The target is a chalcone isomerase domain-containing protein from Burkholderiales, or possibly one domain of it. The site is a helical surface between A106 and G141, where hydrophobic L110, I113, M125, L130 and I136 lie among polar N133 and charged K117 and E137.

Target sequence: MTASATSASTPTWPRMARCAGMLTLTAASAIYIPHAHATGSSFAPTEVVQGTPLVLQGSSTRYRAIFKVYDMALYLPRKVQTVEEALQLNGPVGIQFLALRDLPGADLGLSFIRGLKNNATPEQMQRYTLTSNRLIEIFSGRSKVAPGETFAMEFVPGQGTTFFIHGVQQGDPVGDDEYFGLILRIWLGDAPADRKLKASLVPAAAR

The binder is a nanobody, numbered sequentially along its chain. Every structure and every change in binding described here is computed, not measured.

Starting nanobody: QVQLQESGGGLVQPGGSLRLSCAASGTPSRLILLGWYRQAPGKERELVASILDDGITDYAESVEGRFTISRDNVKNTLYLQMNSLKPEDTAMYYCRDVISNSWGQGTQVTVSS

Folding the sequences together gives this model.
Amino acid sequence: MTASATSASTPTWPRMARCAGMLTLTAASAIYIPHAHATGSSFAPTEVVQGTPLVLQGSSTRYRAIFKVYDMALYLPRKVQTVEEALQLNGPVGIQFLALRDLPGADLGLSFIRGLKNNATPEQMQRYTLTSNRLIEIFSGRSKVAPGETFAMEFVPGQGTTFFIHGVQQGDPVGDDEYFGLILRIWLGDAPADRKLKASLVPAAAR
Amino acid sequence: QVQLQESGGGLVQPGGSLRLSCAASGTPSRLILLGWYRQAPGKERELVASILDDGITDYAESVEGRFTISRDNVKNTLYLQMNSLKPEDTAMYYCRDVISNSWGQGTQVTVSS
């Protein structure tokens, strides 16, 4: 049973296993389509959230002091001209982020809770403190988001906000419609994470 | 690095009370969001109560009105006062610093039925 395979000394079935392995990879790829996003600082002009087409409202870079932190893109069911319109718009919302440096999970968690506290009332924070634990856990449970990796939020009215890290869904939707309004105020509220970013996402609010 | 140590668990009759403590040590310059979690046998760990550094609290519905979370920011200690205990409250109780994802080792609470 042996020797005959001399010049083609390959007769261990590994070659067929390799072919089967490739077929397996192809099938797996067809099932798990990565979350679509632009590479680098370019975001797609549209996004689909549960069958609803969204348009790119705006995108820009978040800074902390002079350092770039991430690129951010806001997707809405339609273009809006004011922050008030964006906060009151009915329908799904998408938010895409591209990390421009190492973003440790604990630092992301801290930024989220501070953003919420700076833009929510004490009553809202009390109502959503357990919910905020869940939001924070999504990020603080990992060591970091590396440069070039993405994270995203997809809000659907009546369902809550689903989080993605590098295209992978992070558990069940978090919070309700009001809670997503609080999340969005992190960037669009009166005490935004970055005022230049807010202005770039939605043109300066009508006076 | 935050280190957390629970104490105060034990065996108690239904209707009784226990007070859990969690001492934080290390360099915890910003303990913003602290929580108590529990895990009953055969069940997933669940959030029971949480507290922000300014004293705002929230509770799981199953414990609202019976449990009280509090913190002492000078001692860096988190507390859970558990009143009107039920057999369903039997679990391992853990404290957590949510931001750093640091957990204590847990303390057992057993409510005899």
């Amino acid at each position: 049973m042996t020797a005959s395979a001399t010049s083609a000394s390959t007769p261990t079935w590994p070659r067929m296993a390799r072919c089967a392995g490739m077929l397996t990879l192809t099938a797996a790829s067809a099932i798990y389509i990565p979350h679509a996003h632009a590479t680098g600082s370019s975001f797609a002009p549209t996004e689909v959230v549960q069958g609803t087409p969204l348009v790119l409202q705006g995108s820009s870079t978040r800074y902390r002091a002079i350092f770039k932190v991430y690129d951010m893109a806001l997707y809405l069911p339609r273009k809006v001209q004011t922050v008030e319109e964006a906060l009151q718009l009915n329908g799904p919302v998408g938010i895409q982020f591209l990390a421009l440096r190492d973003l440790p999970g604990a630092d992301l968690g801290l930024s989220f809770i501070r953003g919420l506290k700076n833009n929510a009332t004490p009553e809202q924070m009390q109502r959503y403190t357990l919910t905020s634990n869940r939001l924070i856990e999504i990020f603080s449970g990992r060591s970091k988001v590396a440069p070039g990796e993405t994270f995203a939020m997809e809000f659907v009215p009546g369902q809550g906000t689903t989080f993605f890290i590098h295209g992978v869904q992070q558990g069940d939707p978090v919070g309700d419609d009001e809670y997503f309004g609080l999340i969005l105020r992190i960037w669009l509220g009166d005490a935004p994470a970055d005022r230049k970013l807010k202005a770039s996402l939605v043109p300066a609010a009508a006076r | 690095q935050v280190q957390l140590q629970e104490s105060g668990g034990g065996l108690v009759q239904p209707g009784g009370s226990l007070r859990l403590s969690c001492a934080a040590s290390g360099t915890p310059s910003r303990l913003i969001l602290l929580g108590w979690y529990r895990q009953a046998p055969g069940k997933e760990r669940e959030l029971v109560a949480s507290i922000l550094d300014d004293g705002i609290t929230d509770y799981a519905e199953s414990v609202e009105g019976r449990f009280t979370i509090s913190r002492d920011n000078v001692k860096n200690t988190l507390y859970l006062q558990m009143n009107s205990l039920k057999p369903e409250d039997t679990a391992m109780y853990y404290c957590r610093d949510v931001i750093s994802n640091s957990w204590g080792q847990g303390t057992q609470v057993t409510v005899s039925s």

Each candidate is made from the running best and compared with it. Mutations are always in the nanobody.

The first candidate carries V98Y in CDR3, and computed binding goes down. V98 rests against the target's I136 and hydrogen-bonds through its backbone to S140. With tyrosine the complex has no reliable placement, perhaps because the ring is too large for this spot.

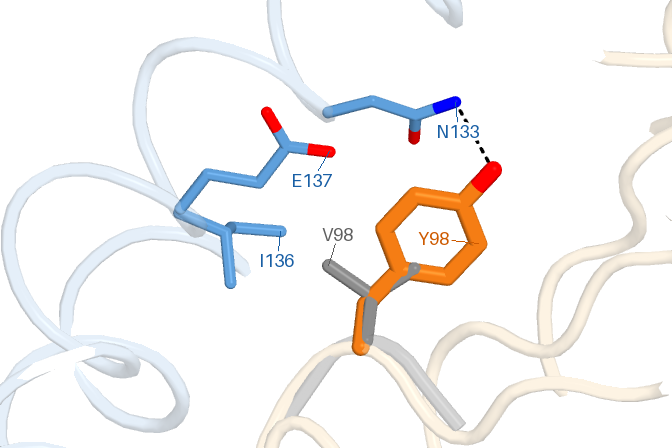
V98Y beside target N133, I136 and E137, with the old side chain gray, the new one orange and target residues blue. Throughout, dashed lines are the polar contacts of just the one model drawn; the discussion ignores those that don't recur across predictions.

With V98F, the modelled interaction gets weaker. Phenylalanine lacks tyrosine's hydroxyl, yet the pose is again uncertain, which points to the ring's bulk as the shared problem.

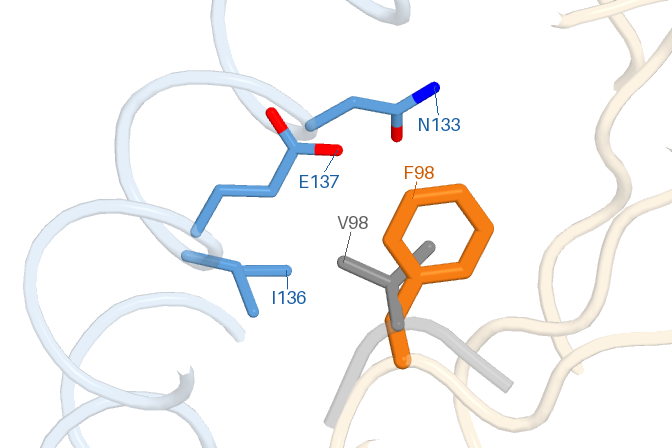
V98F with target N133, I136 and E137.

R96H, also in CDR3, sends computed binding up sharply. Arginine forms a salt bridge with the target's E137, while histidine keeps the contact without the bridge. Elsewhere, binder I32 meets I113, binder S50 hydrogen-bonds to N133, and binder I99 reaches G109. The shorter side chain may let the surfaces settle together better. This becomes the running best.

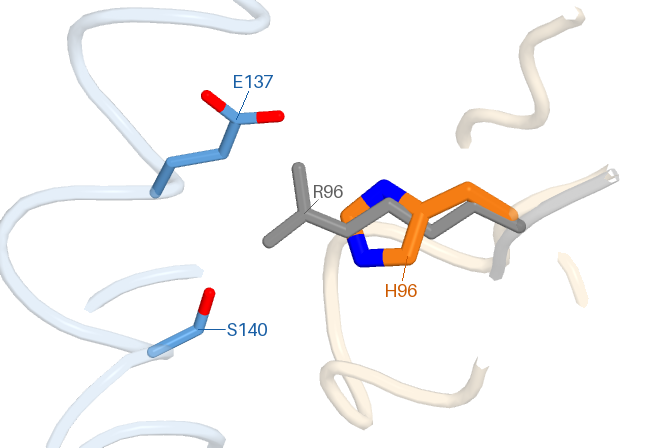
R96H with target E137 and S140.

D54Y in CDR2 makes the modelled interaction much weaker. Aspartate pairs with the target's K117, and the tyrosine variant cannot be placed with confidence. Losing the negative charge and adding bulk could both contribute.

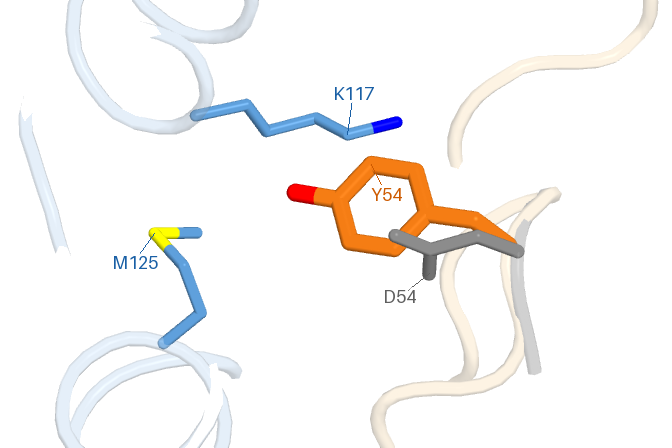
D54Y, laid onto the earlier pose, with target K117 and M125.

Next is T57A in CDR2, and computed binding goes up. Both residues only graze the target's Q126, and binder D58 loses its hydrogen bonds to the backbone of T129 and L130, so the contacts do not explain the gain. A57 joins H96 in the running best.

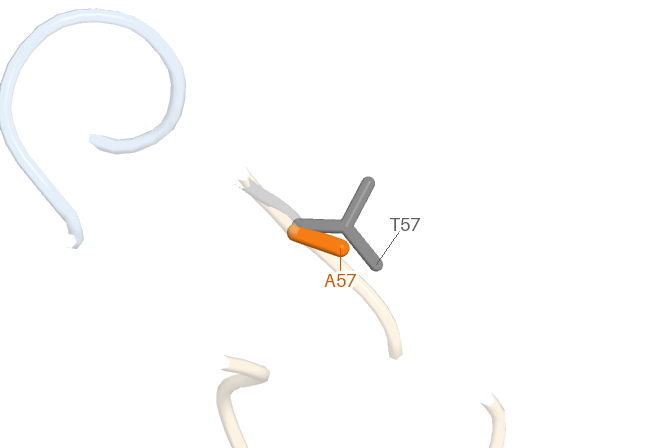
T57A, with the old binder laid onto the new pose and no target residue near enough to draw.

For D58E, computed binding goes down steeply. D58 lies against the target's T129 and L130, whereas glutamate leaves the pose unresolved. The charge is the same, so the extra length is the likely difficulty.

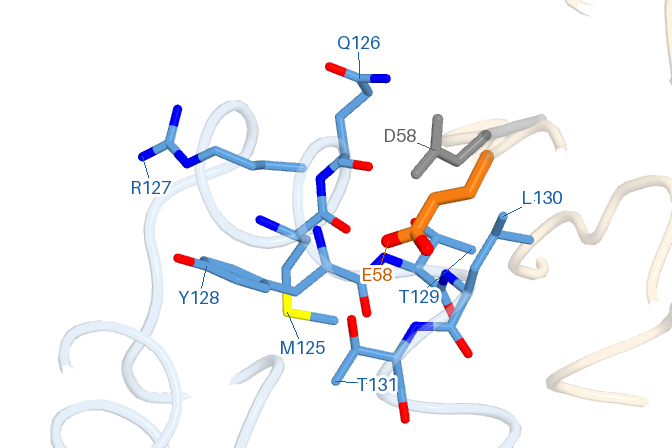
D58E, laid onto the earlier pose, with target residues M125 through T131.

L52F and I56E together give a much weaker modelled interaction. L52 touches the target's I113 and M125, and I56 covers P122, M125 and Q126. No dependable pose emerges after the change. An enlarged side chain or a charge on this largely nonpolar patch could be responsible, but the pair cannot separate them.

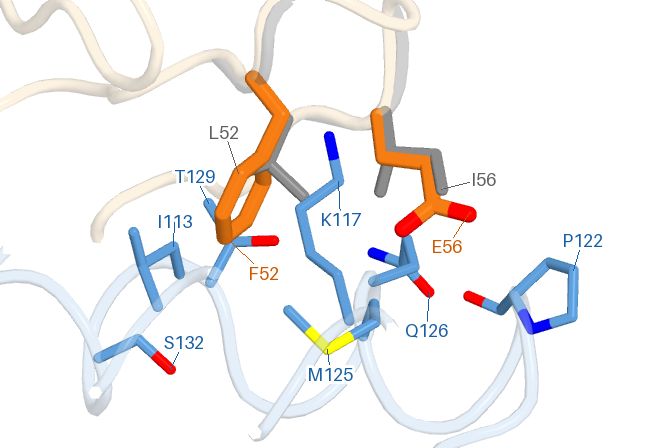
L52F and I56E, laid onto the earlier pose, with target I113, K117, P122, M125 and Q126.

L33I in CDR1 leaves computed binding about level. Leucine contacts the target's S132 and N133, isoleucine contacts N133 and I136, and binder V98 picks up N133. The two similarly sized hydrophobes seem to make an even trade, and L33 stays.

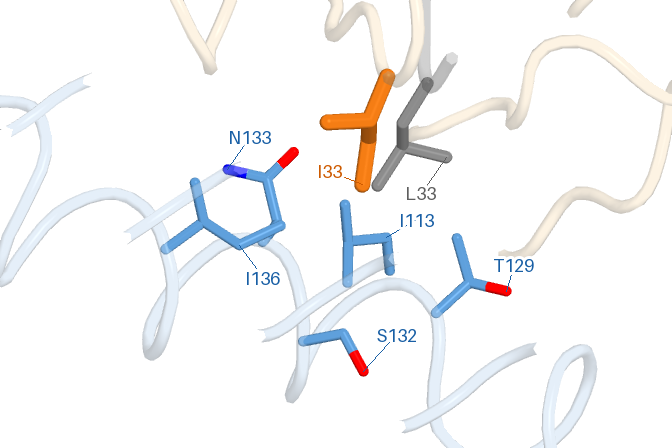
L33I with target I113, S132, N133 and I136.

Combining L33H with I99Y takes computed binding far down. Beforehand, L33 sits against the target's S132 and N133, and I99 against A106, G109 and L110. With polar rings replacing both aliphatic side chains, the pose becomes unreliable, and this candidate alone cannot say which matters.

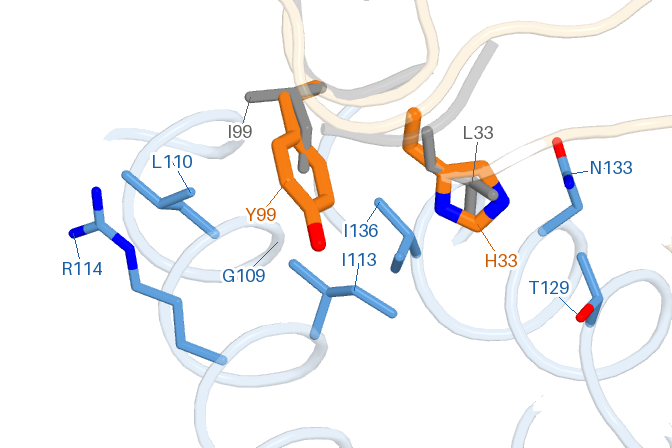
I99Y and L33H, laid onto the earlier pose, with target G109, L110, I113, N133 and I136.

With S50G and Y59K in CDR2, the modelled interaction gets stronger. Glycine gives up serine's hydrogen bond to the target's N133 and only skims T129, L130 and N133. Position 59 brushes L130 as either tyrosine or lysine, and binder D58 loosens from T129 and L130. These contacts offer no clear reason for the gain, and neither mutation can take the credit alone. Both enter the running best.

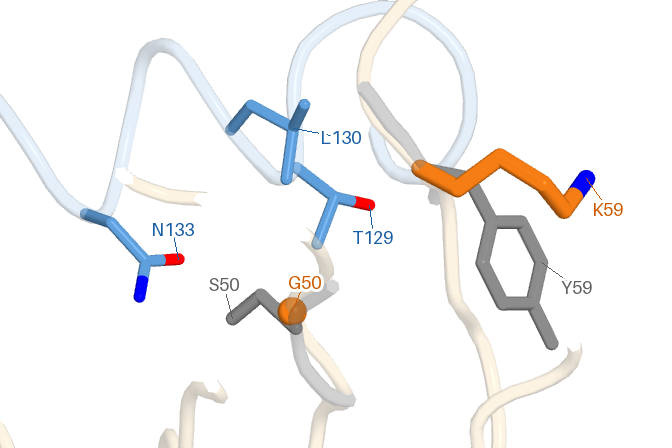
S50G and Y59K with target T129, L130 and N133.

L33H on its own makes the modelled interaction much weaker. Leucine's fit against the target's S132 and N133 gives way to an uncertain pose. Histidine may be too polar so near I113 and I136. It could account for the earlier paired loss, leaving the effect of I99Y unknown.

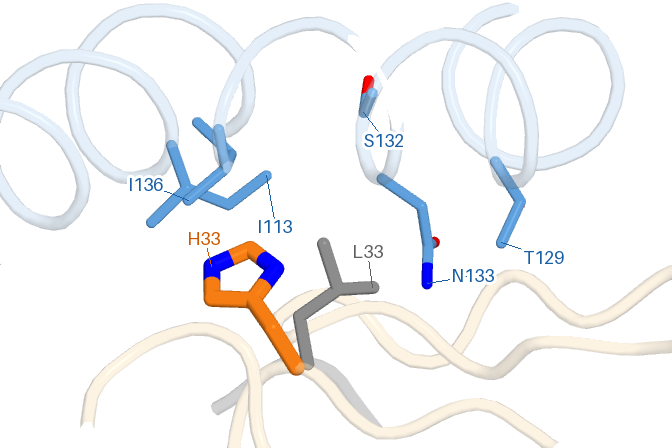
L33H, laid onto the earlier pose, with target I113, S132, N133 and I136.

A57P brings computed binding down sharply. Alanine makes only glancing contact with the target's Q126 and T129, yet the proline variant has no trustworthy placement. Proline restricts the backbone and removes its amide hydrogen, which may distort this stretch of CDR2.

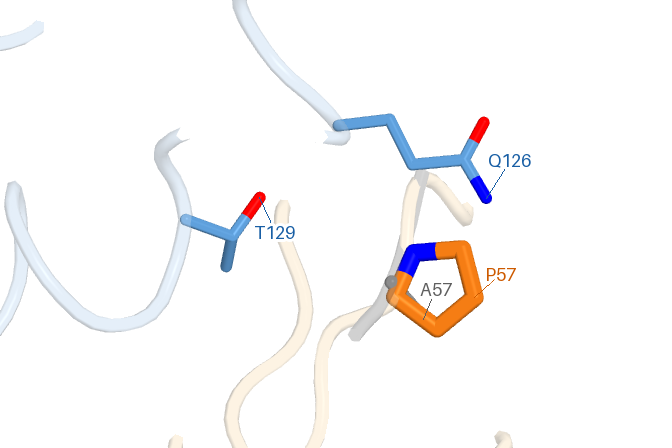
A57P with target Q126 and T129.

L33I returns, now alongside G50 and K59, and the modelled interaction is essentially unchanged. Isoleucine keeps leucine's contacts with the target's S132 and N133, while binder L52 loses I113. The running best retains leucine.

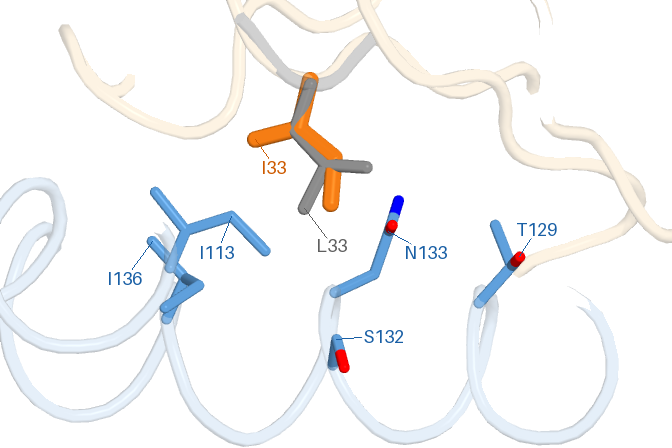
L33I in the G50 and K59 background, with target I113, S132, N133 and I136.

Under D58P, computed binding goes down a long way. Aspartate lightly touches the target's Q126, R127, T129 and L130, while proline holds no consistent contact. The pose shifts and binder I56 leaves P122 and Q126, suggesting that a backbone change here dislodges its neighbours too.

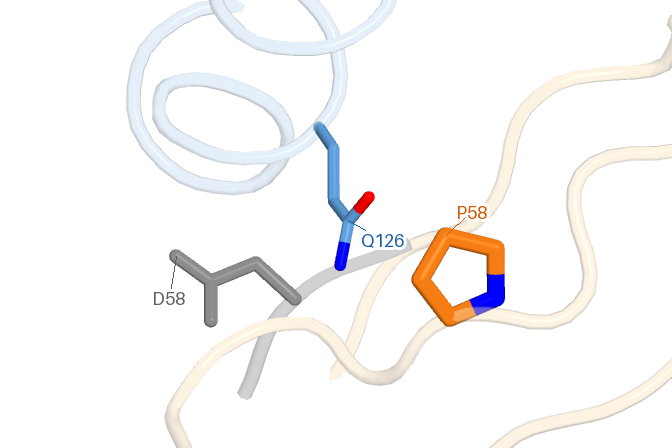
D58P, with the old binder laid onto the new pose, beside target Q126.

I56F paired with D58Y makes the modelled interaction far weaker. Position 56 moves from the target's P122, M125 and Q126 to I113 and M125. Position 58 leaves the area around T129 for L110, N133, I136 and E137. The nanobody has docked differently, perhaps because the original arrangement cannot accommodate one or both rings.

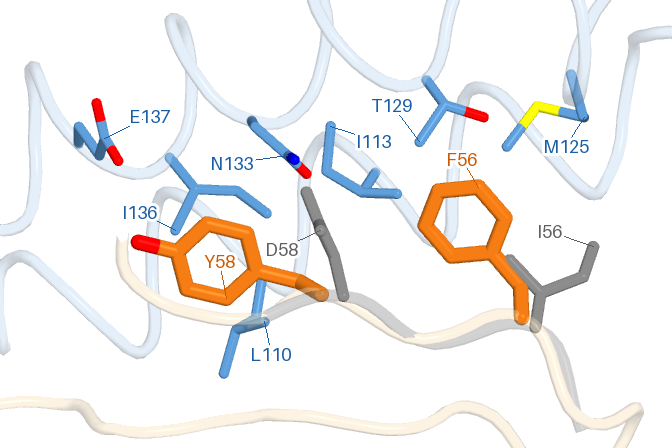
I56F and D58Y, with the old binder laid onto the new pose, among target L110, I113, M125, N133, I136 and E137.

A57T restores the starting residue, and computed binding goes down markedly. Where alanine only grazes the target's Q126 and T129, threonine forms a backbone hydrogen bond to Q126. Binder D58 regains T129 and L130, though binder V98 loses E137. The contacts do not readily explain the drop, but it agrees with the earlier preference for alanine.

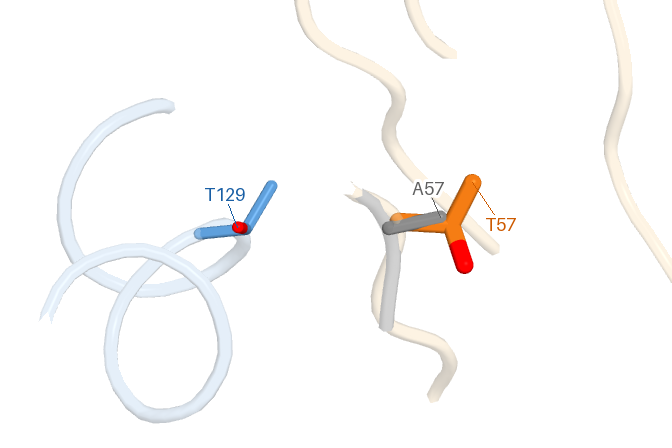
A57T with target T129.

With L33F, the modelled interaction gets stronger. Phenylalanine keeps leucine's contacts with the target's S132 and N133 and extends to I113, T129 and I136. Binder D54 recovers a salt bridge to K117 and binder D58 settles on T129, while binder I32, L52 and I99 lose I113, M125 and G109 respectively. A broad nonpolar ring plausibly fills this space better than leucine or isoleucine, without histidine's polarity. F33 is carried forward.

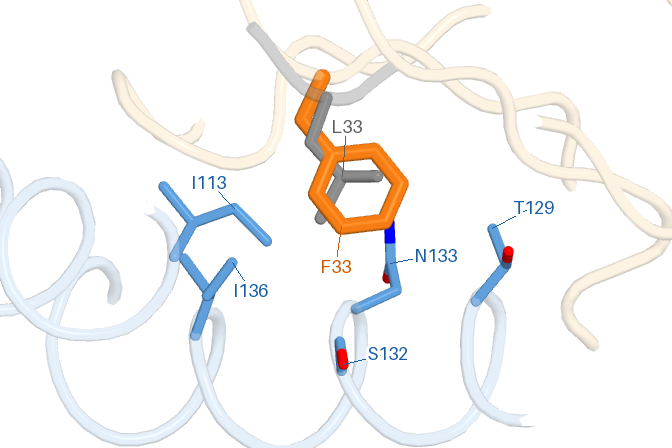
L33F with target I113, T129, S132, N133 and I136.

The best design overall carries L33F, S50G, T57A, Y59K and R96H. Its computed binding is far above that of the start, and its interface is predicted with confidence.

Final nanobody: QVQLQESGGGLVQPGGSLRLSCAASGTPSRLIFLGWYRQAPGKERELVAGILDDGIADKAESVEGRFTISRDNVKNTLYLQMNSLKPEDTAMYYCHDVISNSWGQGTQVTVSS

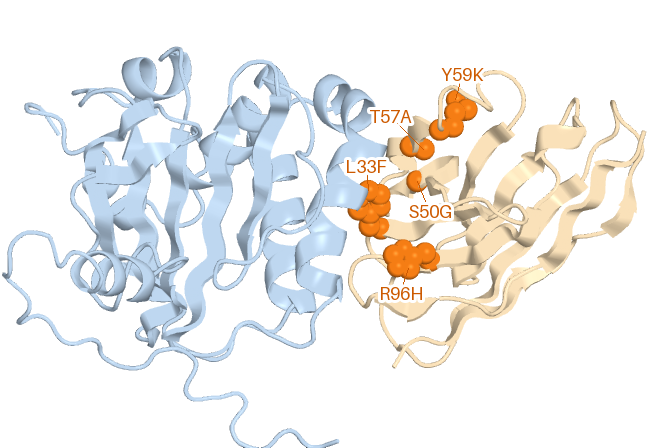
The final complex, with the target pale blue, the binder pale orange and side chains that differ from the start as orange spheres.

For this target, the predictions favor a large nonpolar ring at binder position 33, spanning the target's surface from I113 to I136. In CDR2, aliphatic L52 and I56 cover the target's I113 and its P122, M125 and Q126 patch, while acidic D53 and D54 pair with K117. In CDR3, histidine is preferred to arginine at 96 beside the target's E137, compact V98 fits against I136 with a backbone hydrogen bond to S140, and I99 adds contact with I136. Framework Y37 hydrogen-bonds to the target's N133 and E137, and framework L47 rests on L130 and N133, though neither is varied here. The predictions also favor alanine at 57, aspartate at 58, and G50 with K59 as a pair.

They argue against aromatic rings at 98, histidine at 33, tyrosine at 54, threonine or proline at 57, and glutamate or proline at 58. L52F with I56E and I56F with D58Y are disfavored as pairs. An individual salt bridge or hydrogen bond is a poor guide on this surface, since several predicted gains come with the loss of one.